Interviewer: A histidine on one target helix sits among aromatic, aliphatic and acidic side chains from a 75-residue minibinder. The target is an RNA polymerase alpha subunit C-terminal domain-containing protein from Paenibacillus.

Target sequence: MNTIATRRVPLKQFIPVVAEECRKLDLYCLLSLAREDDYRPLLLKIVHTLHSSGYQSLGDVLDMNEIQLNKIKGMGDKSRQSLLDLLERASRRTDILLRSPYGISENHKAQPN

Starting binder: NPPITPEERRRLMSKMFPLLDEYYELVDKVGEERAKPYDEKLAEEQVNPPPGQPSAEFYERQIASIKAFIELLKQ

Folding the sequences together gives this model.
Amino acid sequence: MNTIATRRVPLKQFIPVVAEECRKLDLYCLLSLAREDDYRPLLLKIVHTLHSSGYQSLGDVLDMNEIQLNKIKGMGDKSRQSLLDLLERASRRTDILLRSPYGISENHKAQPN
Amino acid sequence: NPPITPEERRRLMSKMFPLLDEYYELVDKVGEERAKPYDEKLAEEQVNPPPGQPSAEFYERQIASIKAFIELLKQ
């Protein structure tokens, strides 16, 4: 058994650094990183599922760990790998993210409790 | 189409997200192959929205499409 200790490590530790200014972007901005060879319905489902679960910004997802991901229905190995691939692209393509039409995530005032 | 306010976007997203949840639960039951044309249509529209923040009309169109696809998958 080679590694169990990584379950509490945030996703951002497994990818190159994503620019700090991108952390406030709406998670849907990741869809702008889709390529022609991607299966885009999978990308939409991943982004929607995380966003609907309360992880509404890129920063929210970068700060997730495996324990939090395990609580999300449908987040199997293929989805997790596709997510990590998107986050890695996000580290390389700040220009695309900042021009994405979804813009900055909504703040905590979006839904009064 | 003018950009929507954050409040209007939140309102429309609060309508859209439960419908997308219902849609994906139904896809789990009927299978991805049957849902494929609807999955592809939804993804295309969300990946290539108009420049700027999406308009209210965009969200309303997505809501209508999701509702229609839910009904089609129930047949």

Designer: That is target His48, met by Phe17, Leu20, Asp21 and Tyr24 on the binder's first helix. These structures and binding effects, however believable, are computed rather than measured.

Interviewer: The starting binder is our reference. The first design changes binder Lys36 to Ala and Val47 to Pro. Lys36, in helix 2, grazes target Tyr39, and Val47, in a loop, rests against target Leu31 and Arg40. Is affinity gained or lost?

Designer: Much is predicted to be lost, and no reliable binding position emerges. Proline may distort the loop, though neither change is isolated.

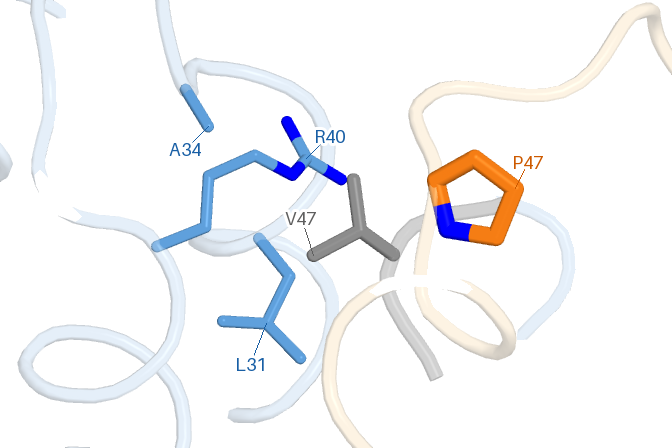
Val47 to Pro, with the old side chain gray, the new one orange, and target Leu31, Ala34 and Arg40 blue. In every panel, a dashed line is a polar contact in that particular model; the discussion ignores those that don't recur across predictions.

Interviewer: Binder Leu20 and Tyr24 both touch target His48, and Tyr24 also reaches target Lys45. Does changing both to Ile sacrifice strength?

Designer: Yes, predicted strength falls sharply, with no convincing complex. Isoleucine branches near the backbone and may fit poorly around the histidine.

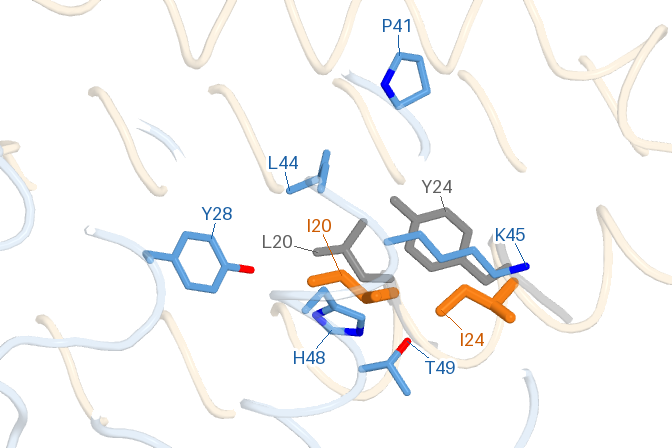
Leu20 to Ile and Tyr24 to Ile, overlaid on the reference pose near target Lys45 and His48.

Interviewer: Take binder Glu32 to Pro in helix 2 and Phe58 to Met in helix 3. Glu32 has no lasting target contact, and Phe58 brushes target Tyr102. Is this a stronger binder?

Designer: Yes, it is predicted to be stronger and becomes the reference. Neither new residue steadily touches the target. Binder Asn48 gains a backbone-to-backbone hydrogen bond with target Leu31, while binder Ala43 leaves target Leu44 and binder Gln46 loses a hydrogen bond to target Tyr102. The benefit is probably indirect.

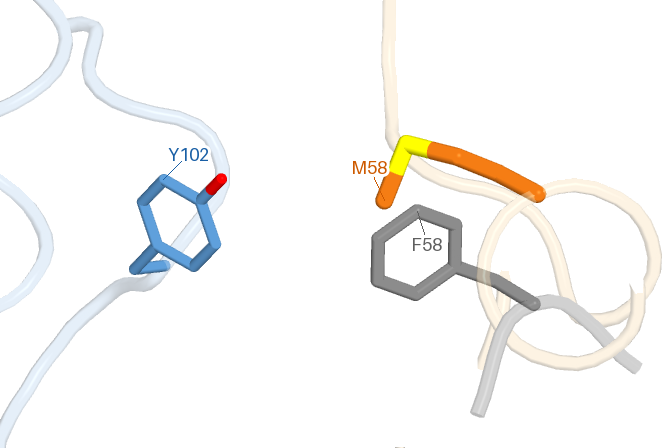
Phe58 to Met beside target Tyr102.

Interviewer: Characterise binder Asp21 to Asn with Asn48 to Val. Asp21 hydrogen-bonds to target His48 and Ser52, and Asn48, in the loop, has that backbone bond.

Designer: Strongly unfavourable in the prediction, with no dependable docking. The histidine may prefer a charged partner, or valine may strain the loop.

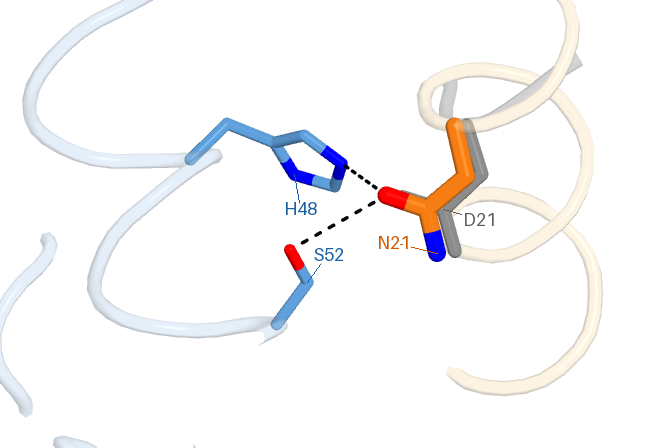
Asp21 to Asn beside target His48 and Ser52.

Interviewer: Binder Leu20 lies against target His48, and binder Glu40, in helix 2, skims target Tyr39 and Pro41. Does Leu20 to Pro with Glu40 to Ala reduce affinity?

Designer: Yes, expected affinity drops steeply, and the binder's placement is uncertain. Proline disrupting helix 1 is a plausible cause.

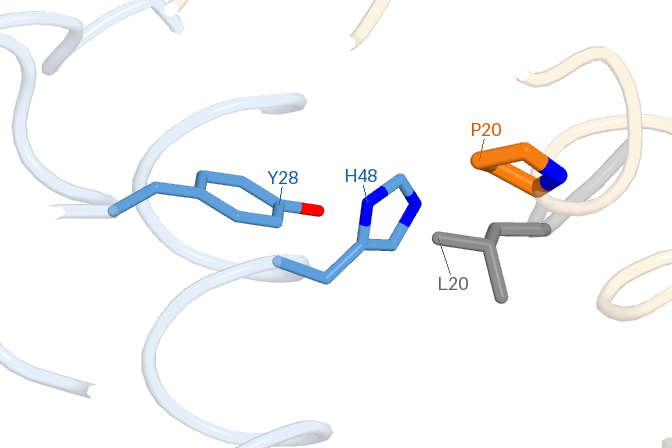
Leu20 to Pro, overlaid on the reference pose near target Tyr28 and His48.

Interviewer: Binder Asp39, in helix 2, sits against target Pro41. Does Asp39 to Gln leave binding better or worse?

Designer: Far worse, as modelled. Glutamine still meets Pro41, and binder Leu42 settles against target Leu44, so the contacts don't explain the loss.

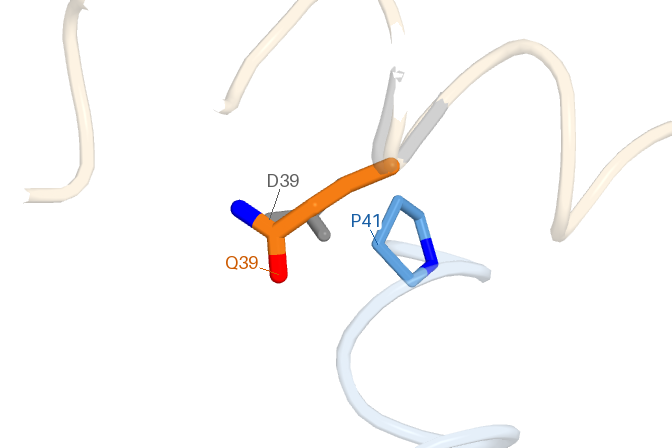
Asp39 to Gln beside target Pro41.

Interviewer: Binder Lys29, in helix 1, lacks a steady target partner, while loop residue Pro54 touches target Pro101. Does Lys29 to Glu with Pro54 to Tyr lose or gain affinity?

Designer: It gains predicted affinity, and both changes enter the reference. Tyr54 lies against target Pro101 and Tyr102 and hydrogen-bonds to the latter, while Glu29 stays unengaged. The ring's reach may help, but so might the charge reversal.

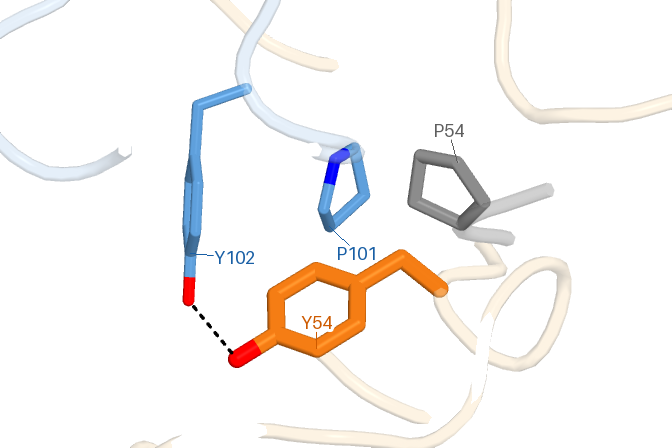
Pro54 to Tyr beside target Pro101 and Tyr102.

Interviewer: Binder Ala43, in helix 2, nestles against target Arg40 and Pro41, and binder Val47 against target Leu31 and Arg40. Does Ala43 to Ser with Val47 to Ala sacrifice strength?

Designer: Yes, a great deal by prediction, leaving no trustworthy arrangement. Adding a hydroxyl and trimming the valine could each weaken nonpolar packing.

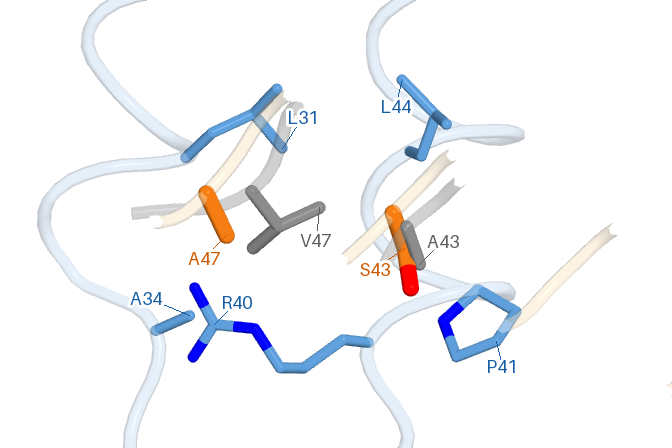
Ala43 to Ser and Val47 to Ala near target Leu31, Arg40 and Pro41.

Interviewer: Consider binder Asp21 to Glu with Asn48 to Ser. Asp21 bonds to target His48 and Ser52, while Asn48 bonds to target Leu31 and now touches target Ser32. Is this stronger?

Designer: No, it is predicted to be much weaker, with no settled complex. Glutamate keeps the charge, so length may matter too, unless the loop change is responsible.

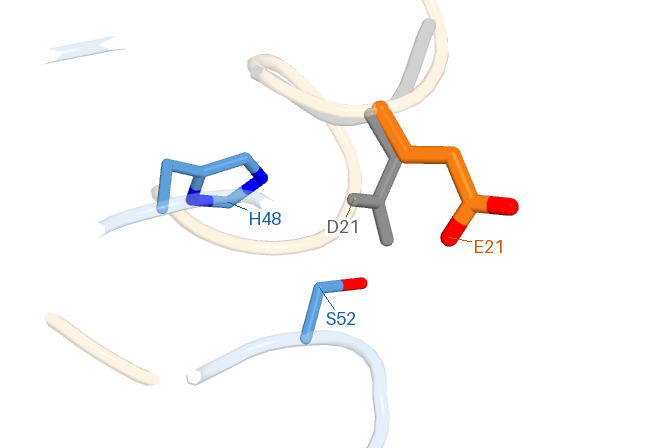
Asp21 to Glu, overlaid on the reference pose near target His48 and Ser52.

Interviewer: Binder Leu42, in helix 2, only just reaches target Leu44. Characterise Leu42 to Phe.

Designer: Very unfavourable for modelled binding, and no clear placement results. The larger ring may crowd the interface or the binder's own helices.

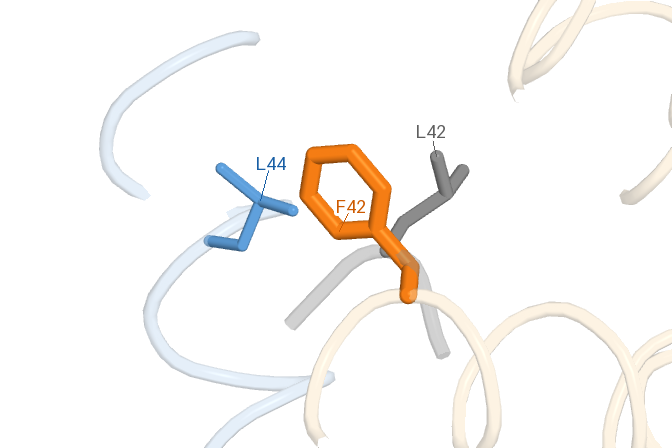
Leu42 to Phe, overlaid on the reference pose near target Leu44.

Interviewer: Binder Phe17 lies across target Tyr28, His48 and His51, and binder Ala43 meets target Arg40 and Pro41. Does Phe17 to Ser with Ala43 to Tyr reduce affinity?

Designer: Yes, computed affinity falls greatly. Ser17 merely grazes target His48 and Ser52. Tyr43 keeps alanine's partners, but the nearby binder loop loses contacts, and helix 1 trades some for others. Losing the aromatic ring probably hurts, and tyrosine's bulk may too.

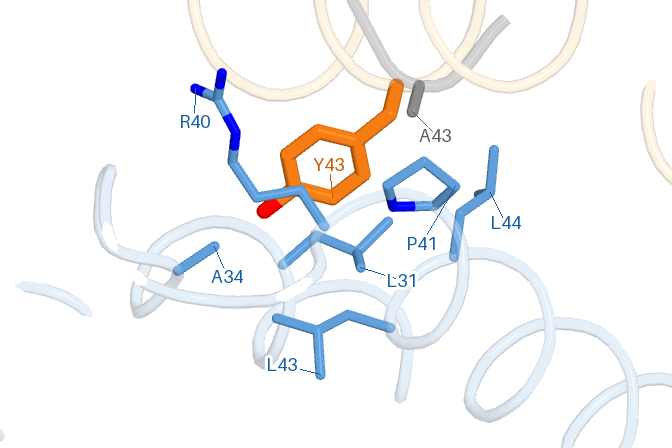
Ala43 to Tyr near target Arg40, Pro41 and Leu44.

Interviewer: Binder Asp39 touches target Pro41, and binder Tyr54 engages target Pro101 and Tyr102. Is binding better or worse with Asp39 to Leu and Tyr54 to Lys?

Designer: Much worse, by prediction, despite a new salt bridge from binder Glu44 to target Arg40. Leu39 keeps the proline contact, but Lys54 finds no stable partner. Losing either the ring or the acid could be responsible.

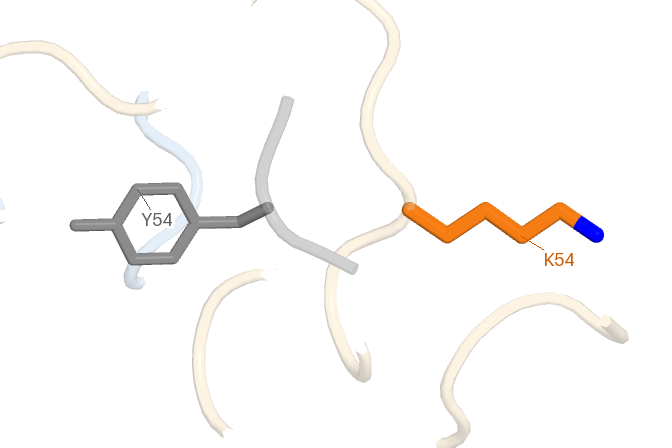
Tyr54 to Lys, with the old binder overlaid on the new pose and no target residue close enough to draw.

Interviewer: Binder Met13, in helix 1, leans on target Tyr102. Does Met13 to Arg lose or gain affinity?

Designer: The predicted gain is large, making this the reference. Arg13 forms salt bridges with target Asp26 and Glu106, and binder Arg9 also bridges to Asp26. Matching this acidic patch apparently outweighs the loss of binder Asn48's backbone bond.

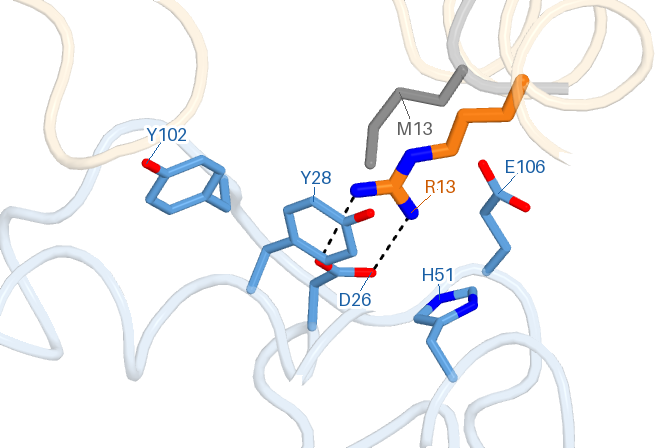
Met13 to Arg near target Asp26, Tyr102 and Glu106.

Interviewer: Binder Asp28, in helix 1, forms a salt bridge with target Lys45. Does Asp28 to Lys sacrifice strength?

Designer: No, predicted strength is roughly preserved, and the reference stays. Lys28 has no lasting target contact, suggesting the bridge adds little, perhaps because water competes for those charges.

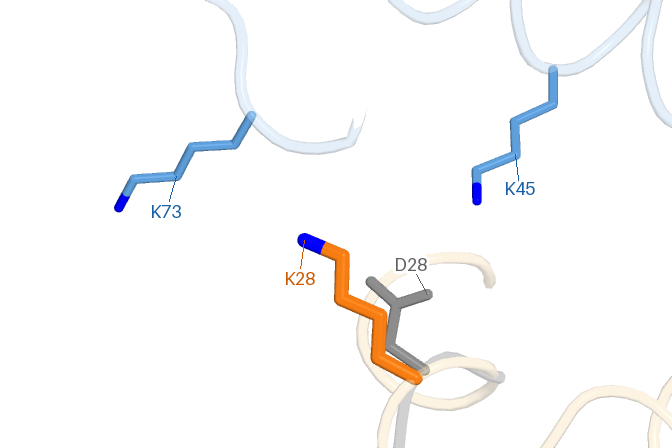
Asp28 to Lys with target Lys45 and Lys73.

Interviewer: Binder Asp39 meets target Pro41, and binder Asn48 meets target Ser32. Does Asp39 to Trp with Asn48 to Gln make a stronger binder?

Designer: No, a far weaker one is predicted. Trp39 keeps Pro41, Gln48 moves to target Arg40, and other contacts appear, none of which explains the loss. Every replacement for Asp39 is larger and uncharged, so its size or charge may matter.

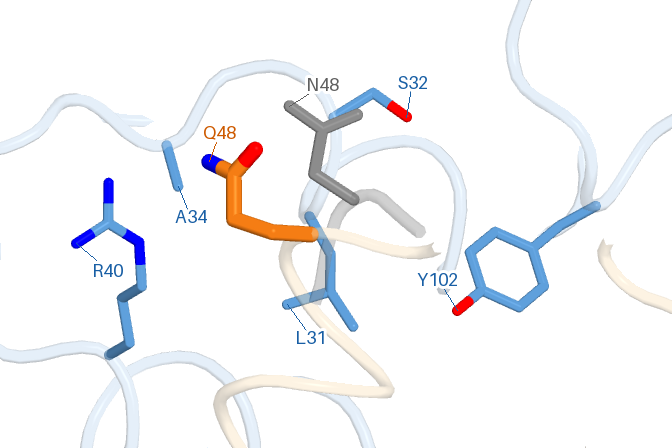
Asn48 to Gln near target Leu31, Ser32 and Arg40.

Interviewer: Binder Tyr54 now rests on target Pro101 and Tyr102 without its hydrogen bond. Characterise Tyr54 to His.

Designer: Neutral: modelled binding is about equal, so the reference keeps tyrosine. Histidine holds the same partners, though binder Arg9 loses its bridge to target Asp26. A flat ring may be enough here.

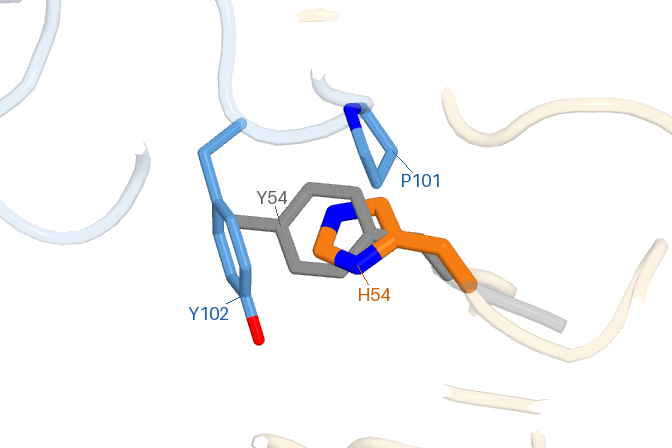
Tyr54 to His beside target Pro101 and Tyr102.

Interviewer: Which design is best overall?

Designer: The one carrying Met13 to Arg, Lys29 to Glu, Glu32 to Pro, Pro54 to Tyr and Phe58 to Met. It is predicted to bind far better than the start, with a confidently modelled interface.

Final binder: NPPITPEERRRLRSKMFPLLDEYYELVDEVGPERAKPYDEKLAEEQVNPPPGQYSAEMYERQIASIKAFIELLKQ

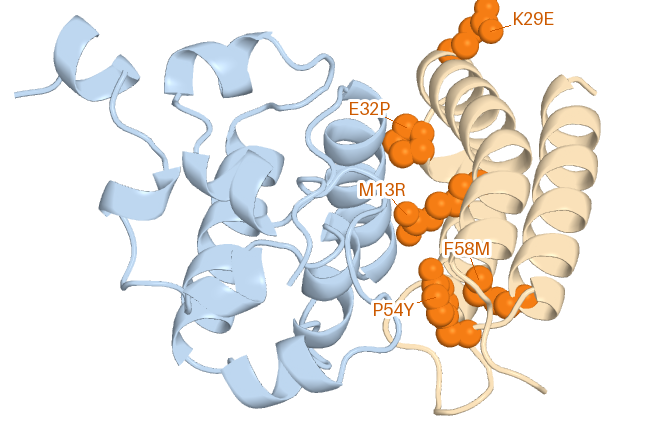
The final complex, with the target pale blue, the binder pale orange and side chains that differ from the start as orange spheres.

Interviewer: What does this target want from a binder?

Designer: The predictions favour arginines at binder positions 9 and 13, facing target Asp26 and Glu106. Around target His48, they favour keeping the binder's aromatic Phe17 and Tyr24, nonpolar Leu20 and short, acidic Asp21. Near target Arg40 and Pro41, they favour the binder's compact Asp39, Ala43 and Val47, with Asn48 alongside, while a ring at binder position 54 suits target Pro101 and Tyr102.

They disfavour replacing binder Asp39, enlarging Leu42, or putting proline at 20 or 47, and appear indifferent to the charge at 28. Much of this rests on paired changes, so the clearest evidence is at binder positions 13, 28, 39 and 42, and for the ring swap at 54.